Designing a minibinder against an archaeal nicotinamide-nucleotide adenylyltransferase

The target was nicotinamide-nucleotide adenylyltransferase from Candidatus Altarchaeota, an enzyme of NAD biosynthesis. The site was a largely helical surface, mixing polar and hydrophobic side chains and bordered by loops and strands.

Target sequence, possibly one domain of the protein: MRALVIGRFQPLHIGHVKMIEYAASKAQYLIIGLGSCNKSGEAENPFTAEERETMLKESLNIETPFEIKRIPDFEDNQKWMDWIRENINFDVLMTNSESETIIFQKAGYEVKTLPYYDRYLYSSTEVRKRILEDTDWNTLLPLGTIQTLEKTNGRHRIKTLNKSELADD

Starting sequence of the 84-residue helical minibinder: SKSPENMTVEELFEYIREQREKVISSPAEKALYEEVMDRVRESGEVKDMVLAYDVLNDVFEKYKKTASAEEIVELVLAELRELQ

This is the structural model for those sequences.
């Protein structure tokens, strides 16, 4: 059984890793869908698809064979679902997202619900907030994300992008 | 009115929001609803989320003032097993 898990990973955090590990334990093959792959360099999407793939590859330690598939944004949910159907071969979506569940079930796919892992602590928004505040941001991140942030000067990027967006208002 | 099976994804999102608003009258009821909703979703017994929400809303409206979250969840899952 081939499972699909989708996320933006902006950046990848421990909650994502735990979710992926759970999905991998229930599947024979895992497809990690990298959502919004065409967005980067903005406050809520600071990292490129390539940078996010590096975070995943250097943070995951799973026995299940897997691949990463880049999923672009589309103007509506039907075009997004049509692209996925044409380009990703999977049997079941595994997600904790209400909207993903509804979209995929309406398209005729099987959906299995993933648990949340401390959903109010582990979020990309909370990670970015702690980076801006210079507080314990690293406690939320796997090693591969920390190393990627260091290699790319990613914390400075997050700070700069948030100053620029505030100035625009 | 249009049945859920004939709605677009966007119409379904609006339908779900509207039906949910009809059964929640207070912040305490919202908290209870969300706990029930999360437990039902995480049960692994939902094959059709829109159907599950319709069942959940009916049971919630009937029992929100007298039953615990656990009791409401069990009633919802029992009905889903018969409908699915």
């Amino acid at each position: 059984m081939r499972a699909l898990v989708i996320g933006r990973f902006q950046p990848l955090h421990i909650g994502h890793v735990k979710m992926i590990e759970y999905a991998a334990s229930k599947a024979q093959y895992l497809i990690i869908g990298l959502g919004s792959c065409n967005k980067s360099g903005e406050a809520e999407n600071p990292f490129t698809a390539e940078e996010r793939e590096t975070m995943l590859k250097e943070s995951l330690n799973i026995e299940t064979p897997f691949e990463i598939k880049r999923i672009p944004d589309f103007e509506d949910n039907q075009k997004w679902m049509d692209w996925i159907r044409e380009n990703i071969n999977f049997d079941v979506l595994m997600t904790n997202s209400e909207s993903e569940t509804i979209i995929f079930q309406k398209a005729g796919y099987e959906v299995k619900t993933l648990p949340y892992y401390d959903r109010y602590l582990y979020s990309s928004t909370e990670v970015r907030k702690r980076i801006l505040e210079d507080t314990d941001w690293n406690t939320l991140l796997p090693l591969g994300t920390i190393q990627t942030l260091e290699k790319t000067n990613g914390r400075h990027r997050i700070k700069t992008l948030n100053k620029s967006e505030l100035a625009d208002d | 009115s249009k049945s859920p099976e004939n709605m677009t994804v966007e119409e379904l999102f609006e339908y779900i929001r509207e039906q949910r608003e009809k059964v929640i009258s207070s912040p305490a009821e919202k908290a209870l609803y969300e706990e029930v909703m999360d437990r039902v979703r995480e049960s692994g017994e939902v094959k059709d989320m829109v159907l599950a929400y319709d069942v959940l809303n009916d049971v919630f409206e009937k029992y929100k003032k007298t039953a615990s979250a656990e009791e409401i969840v069990e009633l919802v899952l029992a009905e889903l097993r018969e409908l699915q």

No affinity was measured here: the structures and binding outcomes were all predictions. Each step applied one or more edits to the best design so far, the incumbent, and was judged against it.

1. I16L, in the binder's first helix, sharply reduced predicted binding. Ile16 had rested against the target's Ile102, and with leucine the binder could not be placed reliably. Both side chains are hydrophobic and alike in size, so the position of the branch may have mattered.

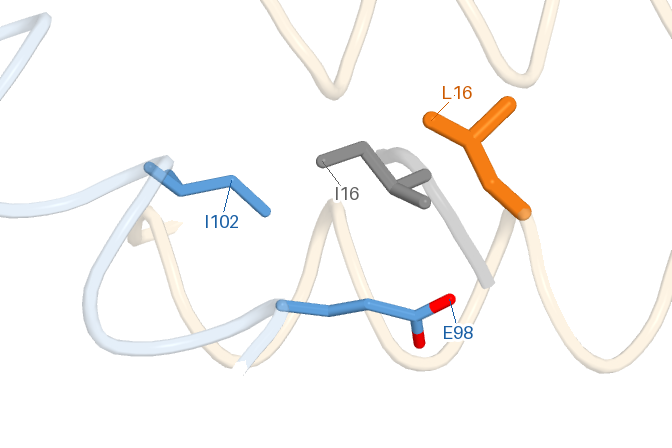
I16L is shown near target Glu98 and Ile102, with the old side chain gray, the new one orange and target residues blue. The close-ups each come from a single predicted structure, whose polar contacts are dashed; the description keeps to bonds found in a majority of the models.

2. R41I, in the second helix, was expected to give a much weaker binder. Arg41 had hydrogen-bonded to the backbone of target Asn96, leaned on target Glu98 and made a backbone hydrogen bond to target Thr113. The variant had no dependable pose, plausibly because isoleucine lacks arginine's reach and polar tip.

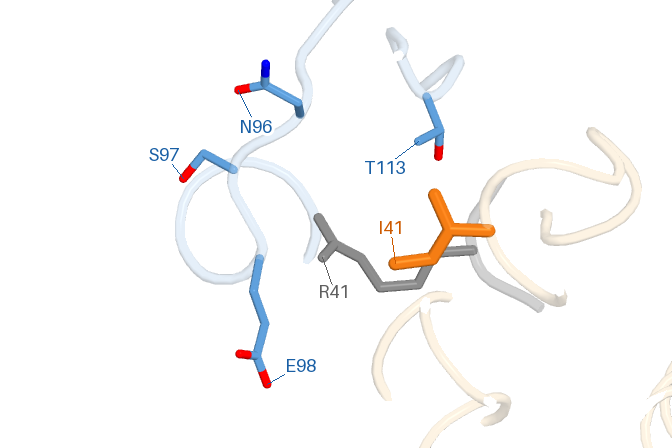
R41I is laid onto the earlier pose, beside target Asn96, Ser97, Glu98 and Thr113.

3. With V9P+D48N, predicted binding was reduced. In the first helix, Pro9 kept valine's contacts with target Asn77 and Ile103 and added Trp80, while binder loop residue 48 only grazed target Gln105 in either form. The pose shifted, bonding the backbone of binder Pro4 and Met7 to Asn77, but binder Glu10 lost its bond there, and Met7 and Leu12 left target Lys106. Neither edit could be blamed alone.

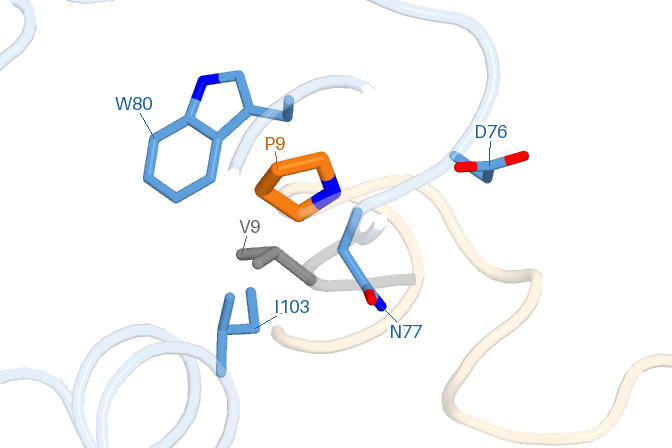
V9P appears with target Asp76, Asn77, Trp80 and Ile103, the old binder laid onto the new pose.

4. F13T improved predicted binding and became the incumbent. In the first helix, Phe13 had covered target Ser99, Ile102 and Ile103, whereas threonine hydrogen-bonded to Ser99. The pose shifted, with the same gains and losses elsewhere as in step 3. That rearrangement was therefore no guarantee of improvement, and a small polar partner for the serine probably contributed.

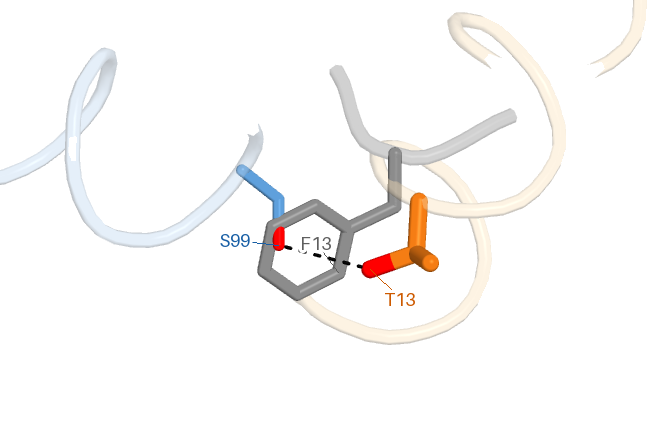
F13T faces target Ser99, with the old binder laid onto the new pose.

5. T13V was expected to be a weaker binder. Valine has nearly threonine's shape, with a methyl in place of the hydroxyl, so it touched target Ser99 but lost the hydrogen bond. The bonds from binder Pro4 and Met7 to target Asn77 also went, although Glu10 regained its own. The comparison suggested that the hydroxyl mattered, beyond small size.

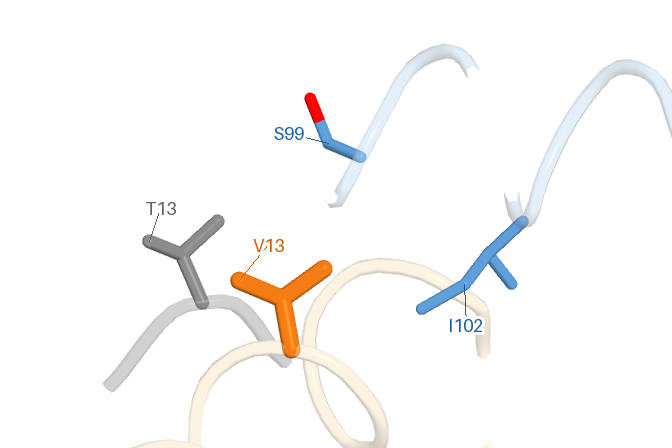
T13V is seen with target Ser99 and Ile102, the old binder laid onto the new pose.

6. Predicted binding fell steeply with E5Q+R41M, and no reliable complex emerged. Glu5, in the binder's opening loop, had touched target Gln78 and formed a salt bridge with Lys106, while binder Arg41 had engaged target Asn96 and Thr113. Both edits removed a charge. The result echoed step 2, but their effects could not be separated.

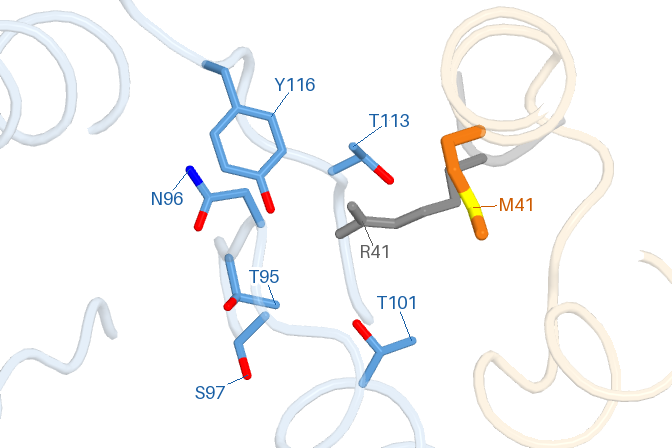
R41M is laid onto the earlier pose among target residues including Asn96, Thr101 and Thr113.

7. Y53R, in the third helix, improved predicted binding and was carried forward. Tyr53 had hydrogen-bonded to target Glu98 and lain against it and Ile102. Arginine stayed against Glu98 and formed a salt bridge, and binder Met49 now reached that glutamate too. A positive charge seemed to suit this acidic spot.

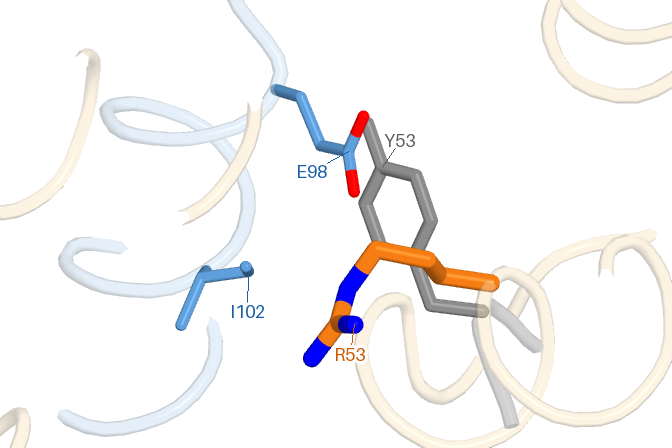
Y53R is shown beside target Glu98 and Ile102.

8. N6R+M49N was expected to be a far weaker binder. Asn6, in the opening loop, had only brushed target Glu75 and Asp76. Met49, in the third helix, had nestled against target Glu98, Thr101 and Ile102, with a backbone hydrogen bond to Gln105. The variant could not be positioned with confidence. Losing methionine's long nonpolar chain was a plausible cause, though it was not tested alone.

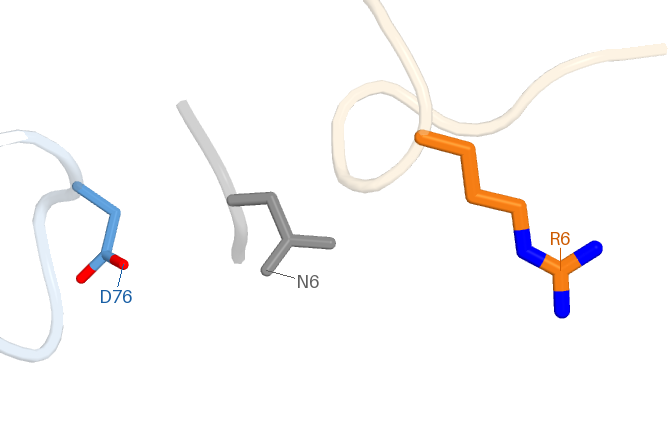
N6R is laid onto the earlier pose near target Asp76.

9. K47A greatly reduced predicted binding. Lys47, in the loop before the third helix, had made only glancing contact with target Gln105 in the incumbent, yet alanine left no trustworthy pose. The contacts did not explain so large a loss.

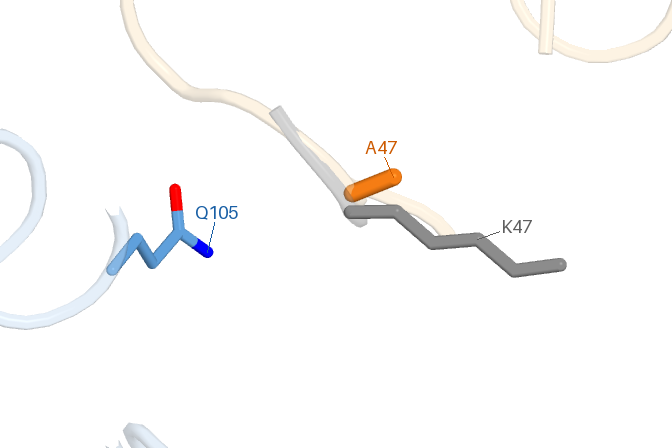
K47A is laid onto the earlier pose next to target Gln105.

10. K30E was expected to be a stronger binder and took over as incumbent. Neither side chain at this second-helix position touched the target steadily. Farther along, binder Met37 and Arg41 gained contact with target Glu98, and Arg41 hydrogen-bonded to target Thr101. The charge reversal may have acted indirectly, through the seating of the helix.

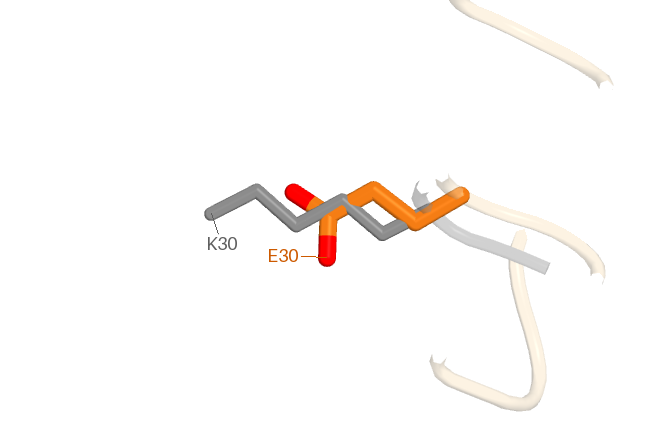
K30E is shown with no target residue close enough to draw.

11. With K47R, predicted binding was again much reduced. Arginine kept the charge and the faint contact with target Gln105, but the contacts just gained by binder Met37 and Arg41 disappeared. Positive charge alone was apparently not enough, and the preference for lysine remained unexplained.

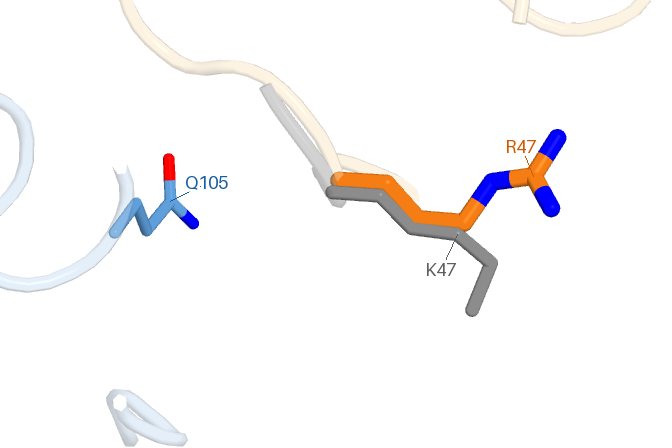
K47R appears beside target Gln105.

12. T13N left predicted binding essentially unchanged, so Thr13 stayed. Asparagine also hydrogen-bonded to target Ser99, although binder Val9 lost touch with target Ile103. Set beside phenylalanine and valine, this supported a preference for a compact hydrogen-bonding side chain.

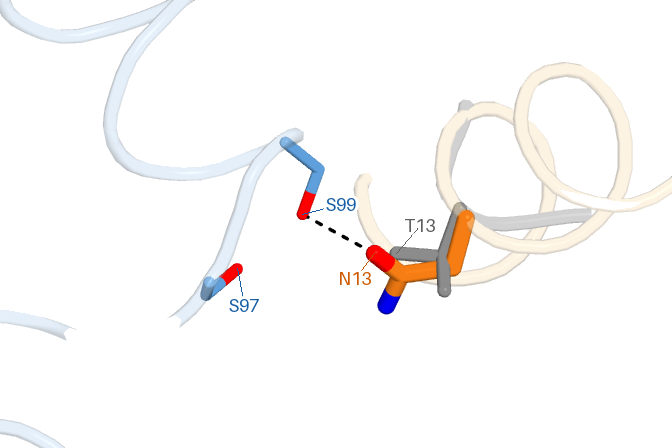
T13N is shown with target Ser97 and Ser99.

13. D38E+R41E was expected to give a much weaker binder. Asp38 had formed a salt bridge with target Arg119, and Arg41 had hydrogen-bonded to target Asn96, Ser97, Thr101 and Thr113. Neither new glutamate held a steady contact, and binder Glu34, Met37 and Val46 lost contacts too. Glutamate cannot donate hydrogen bonds as arginine does and may have been repelled by target Glu98, but lengthening residue 38 could also have hurt.

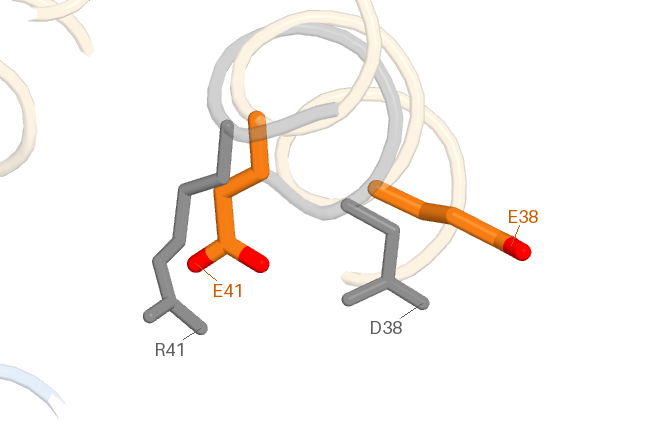
D38E+R41E is shown with the old binder laid onto the new pose and no target residue near enough to draw.

14. R39A made no appreciable difference to predicted binding and was not kept. Although close to Asp38 and Arg41 in the binder's second helix, neither arginine nor alanine engaged the target steadily, which probably explained the tolerance.

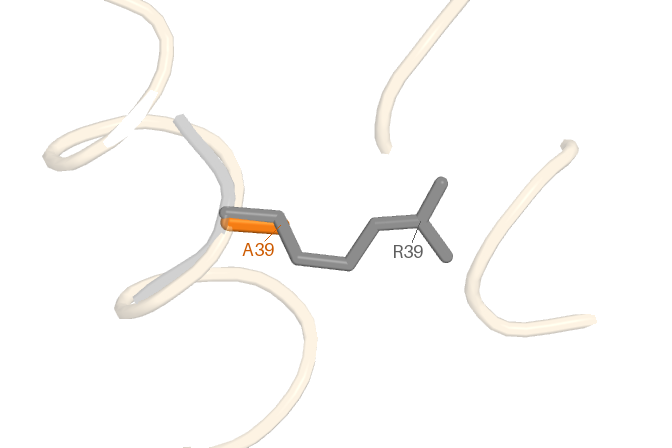
R39A is shown without any target residue in drawing range.

15. After E34Q+E42Q, predicted binding was about the same, and the incumbent stood. In the second helix, residue 34 moved its hydrogen bond from target Tyr120 to Arg119, while residue 42 remained at the fringe of target Thr113. Neither negative charge appeared essential.

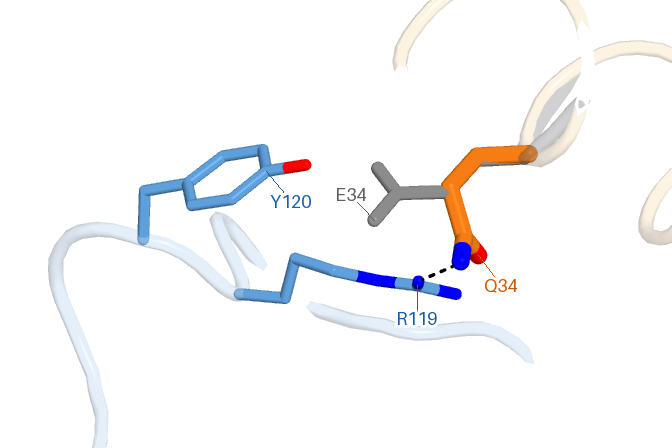
E34Q is seen near target Arg119 and Tyr120.

16. E34F+V55I improved predicted binding, and both edits were kept. Phe34 gave up the hydrogen bond to target Tyr120 and lay against Arg119, a pairing in which an aromatic face can attract a positive charge. Binder Arg41 lost its contacts with target Glu98 and Thr101 and came near the like-charged Arg119. Residue 55, in the third helix, had no steady target contact before or after, but could have helped from within the binder.

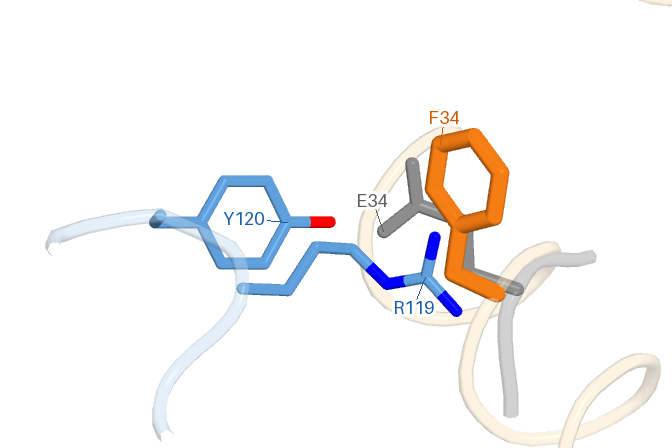
E34F is shown with target Arg119 and Tyr120.

17. I16P+R53I reduced predicted binding severely. Pro16 kept isoleucine's contacts with target Glu98 and Ile102 but lost Ser99. Arg53 by now only skimmed Glu98 and Ile102, and Ile53 skimmed just the latter. Binder Pro4 and Glu5 lost their hold, and binder Asp38 approached the like-charged Glu98. Proline may have distorted the first helix, though the paired edit left the cause uncertain.

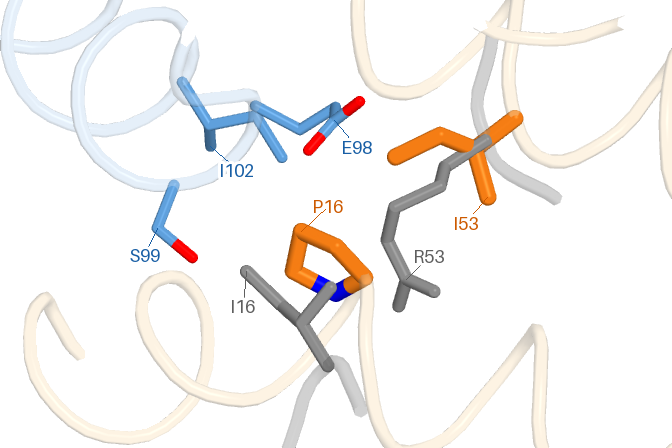
I16P+R53I appears with target Glu98, Ser99 and Ile102.

The best design was the incumbent from step 16, carrying F13T+K30E+E34F+Y53R+V55I. It was expected to be a far stronger binder than the starting design, and its interface was modelled with confidence.

Final sequence: SKSPENMTVEELTEYIREQREKVISSPAEEALYFEVMDRVRESGEVKDMVLARDILNDVFEKYKKTASAEEIVELVLAELRELQ

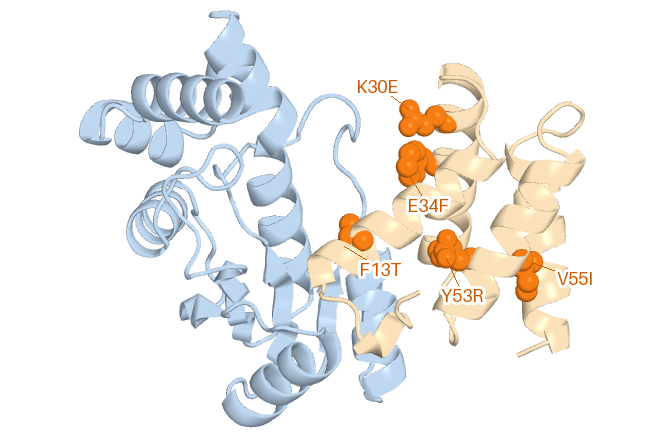
The whole final complex is shown with the target pale blue, the binder pale orange and the side chains that differ from the start as orange spheres.

So what did this target want? Along the target helix bearing Glu98, Ser99 and Ile102, the predictions favored hydrophobic packing from binder Ile16 and probably Met49, with a small polar residue at 13, threonine or asparagine, to meet the serine. They favored arginine at binder position 41, reaching the backbone of target Asn96. In the best model, binder Asp38 and Phe34 gave target Arg119 acidic and aromatic partners, while the binder's opening loop held target Asn77 through its backbone and Lys106 through Glu5.

At the binder's margins, the predictions favored Glu30, Lys47 and Arg53, although the salt bridge from Arg53 did not persist. They argued against phenylalanine or valine at 13, leucine at 16, and replacing Arg41 or Lys47. Proline at 9 or 16 and asparagine at 49 also fared poorly, though only paired edits tested them.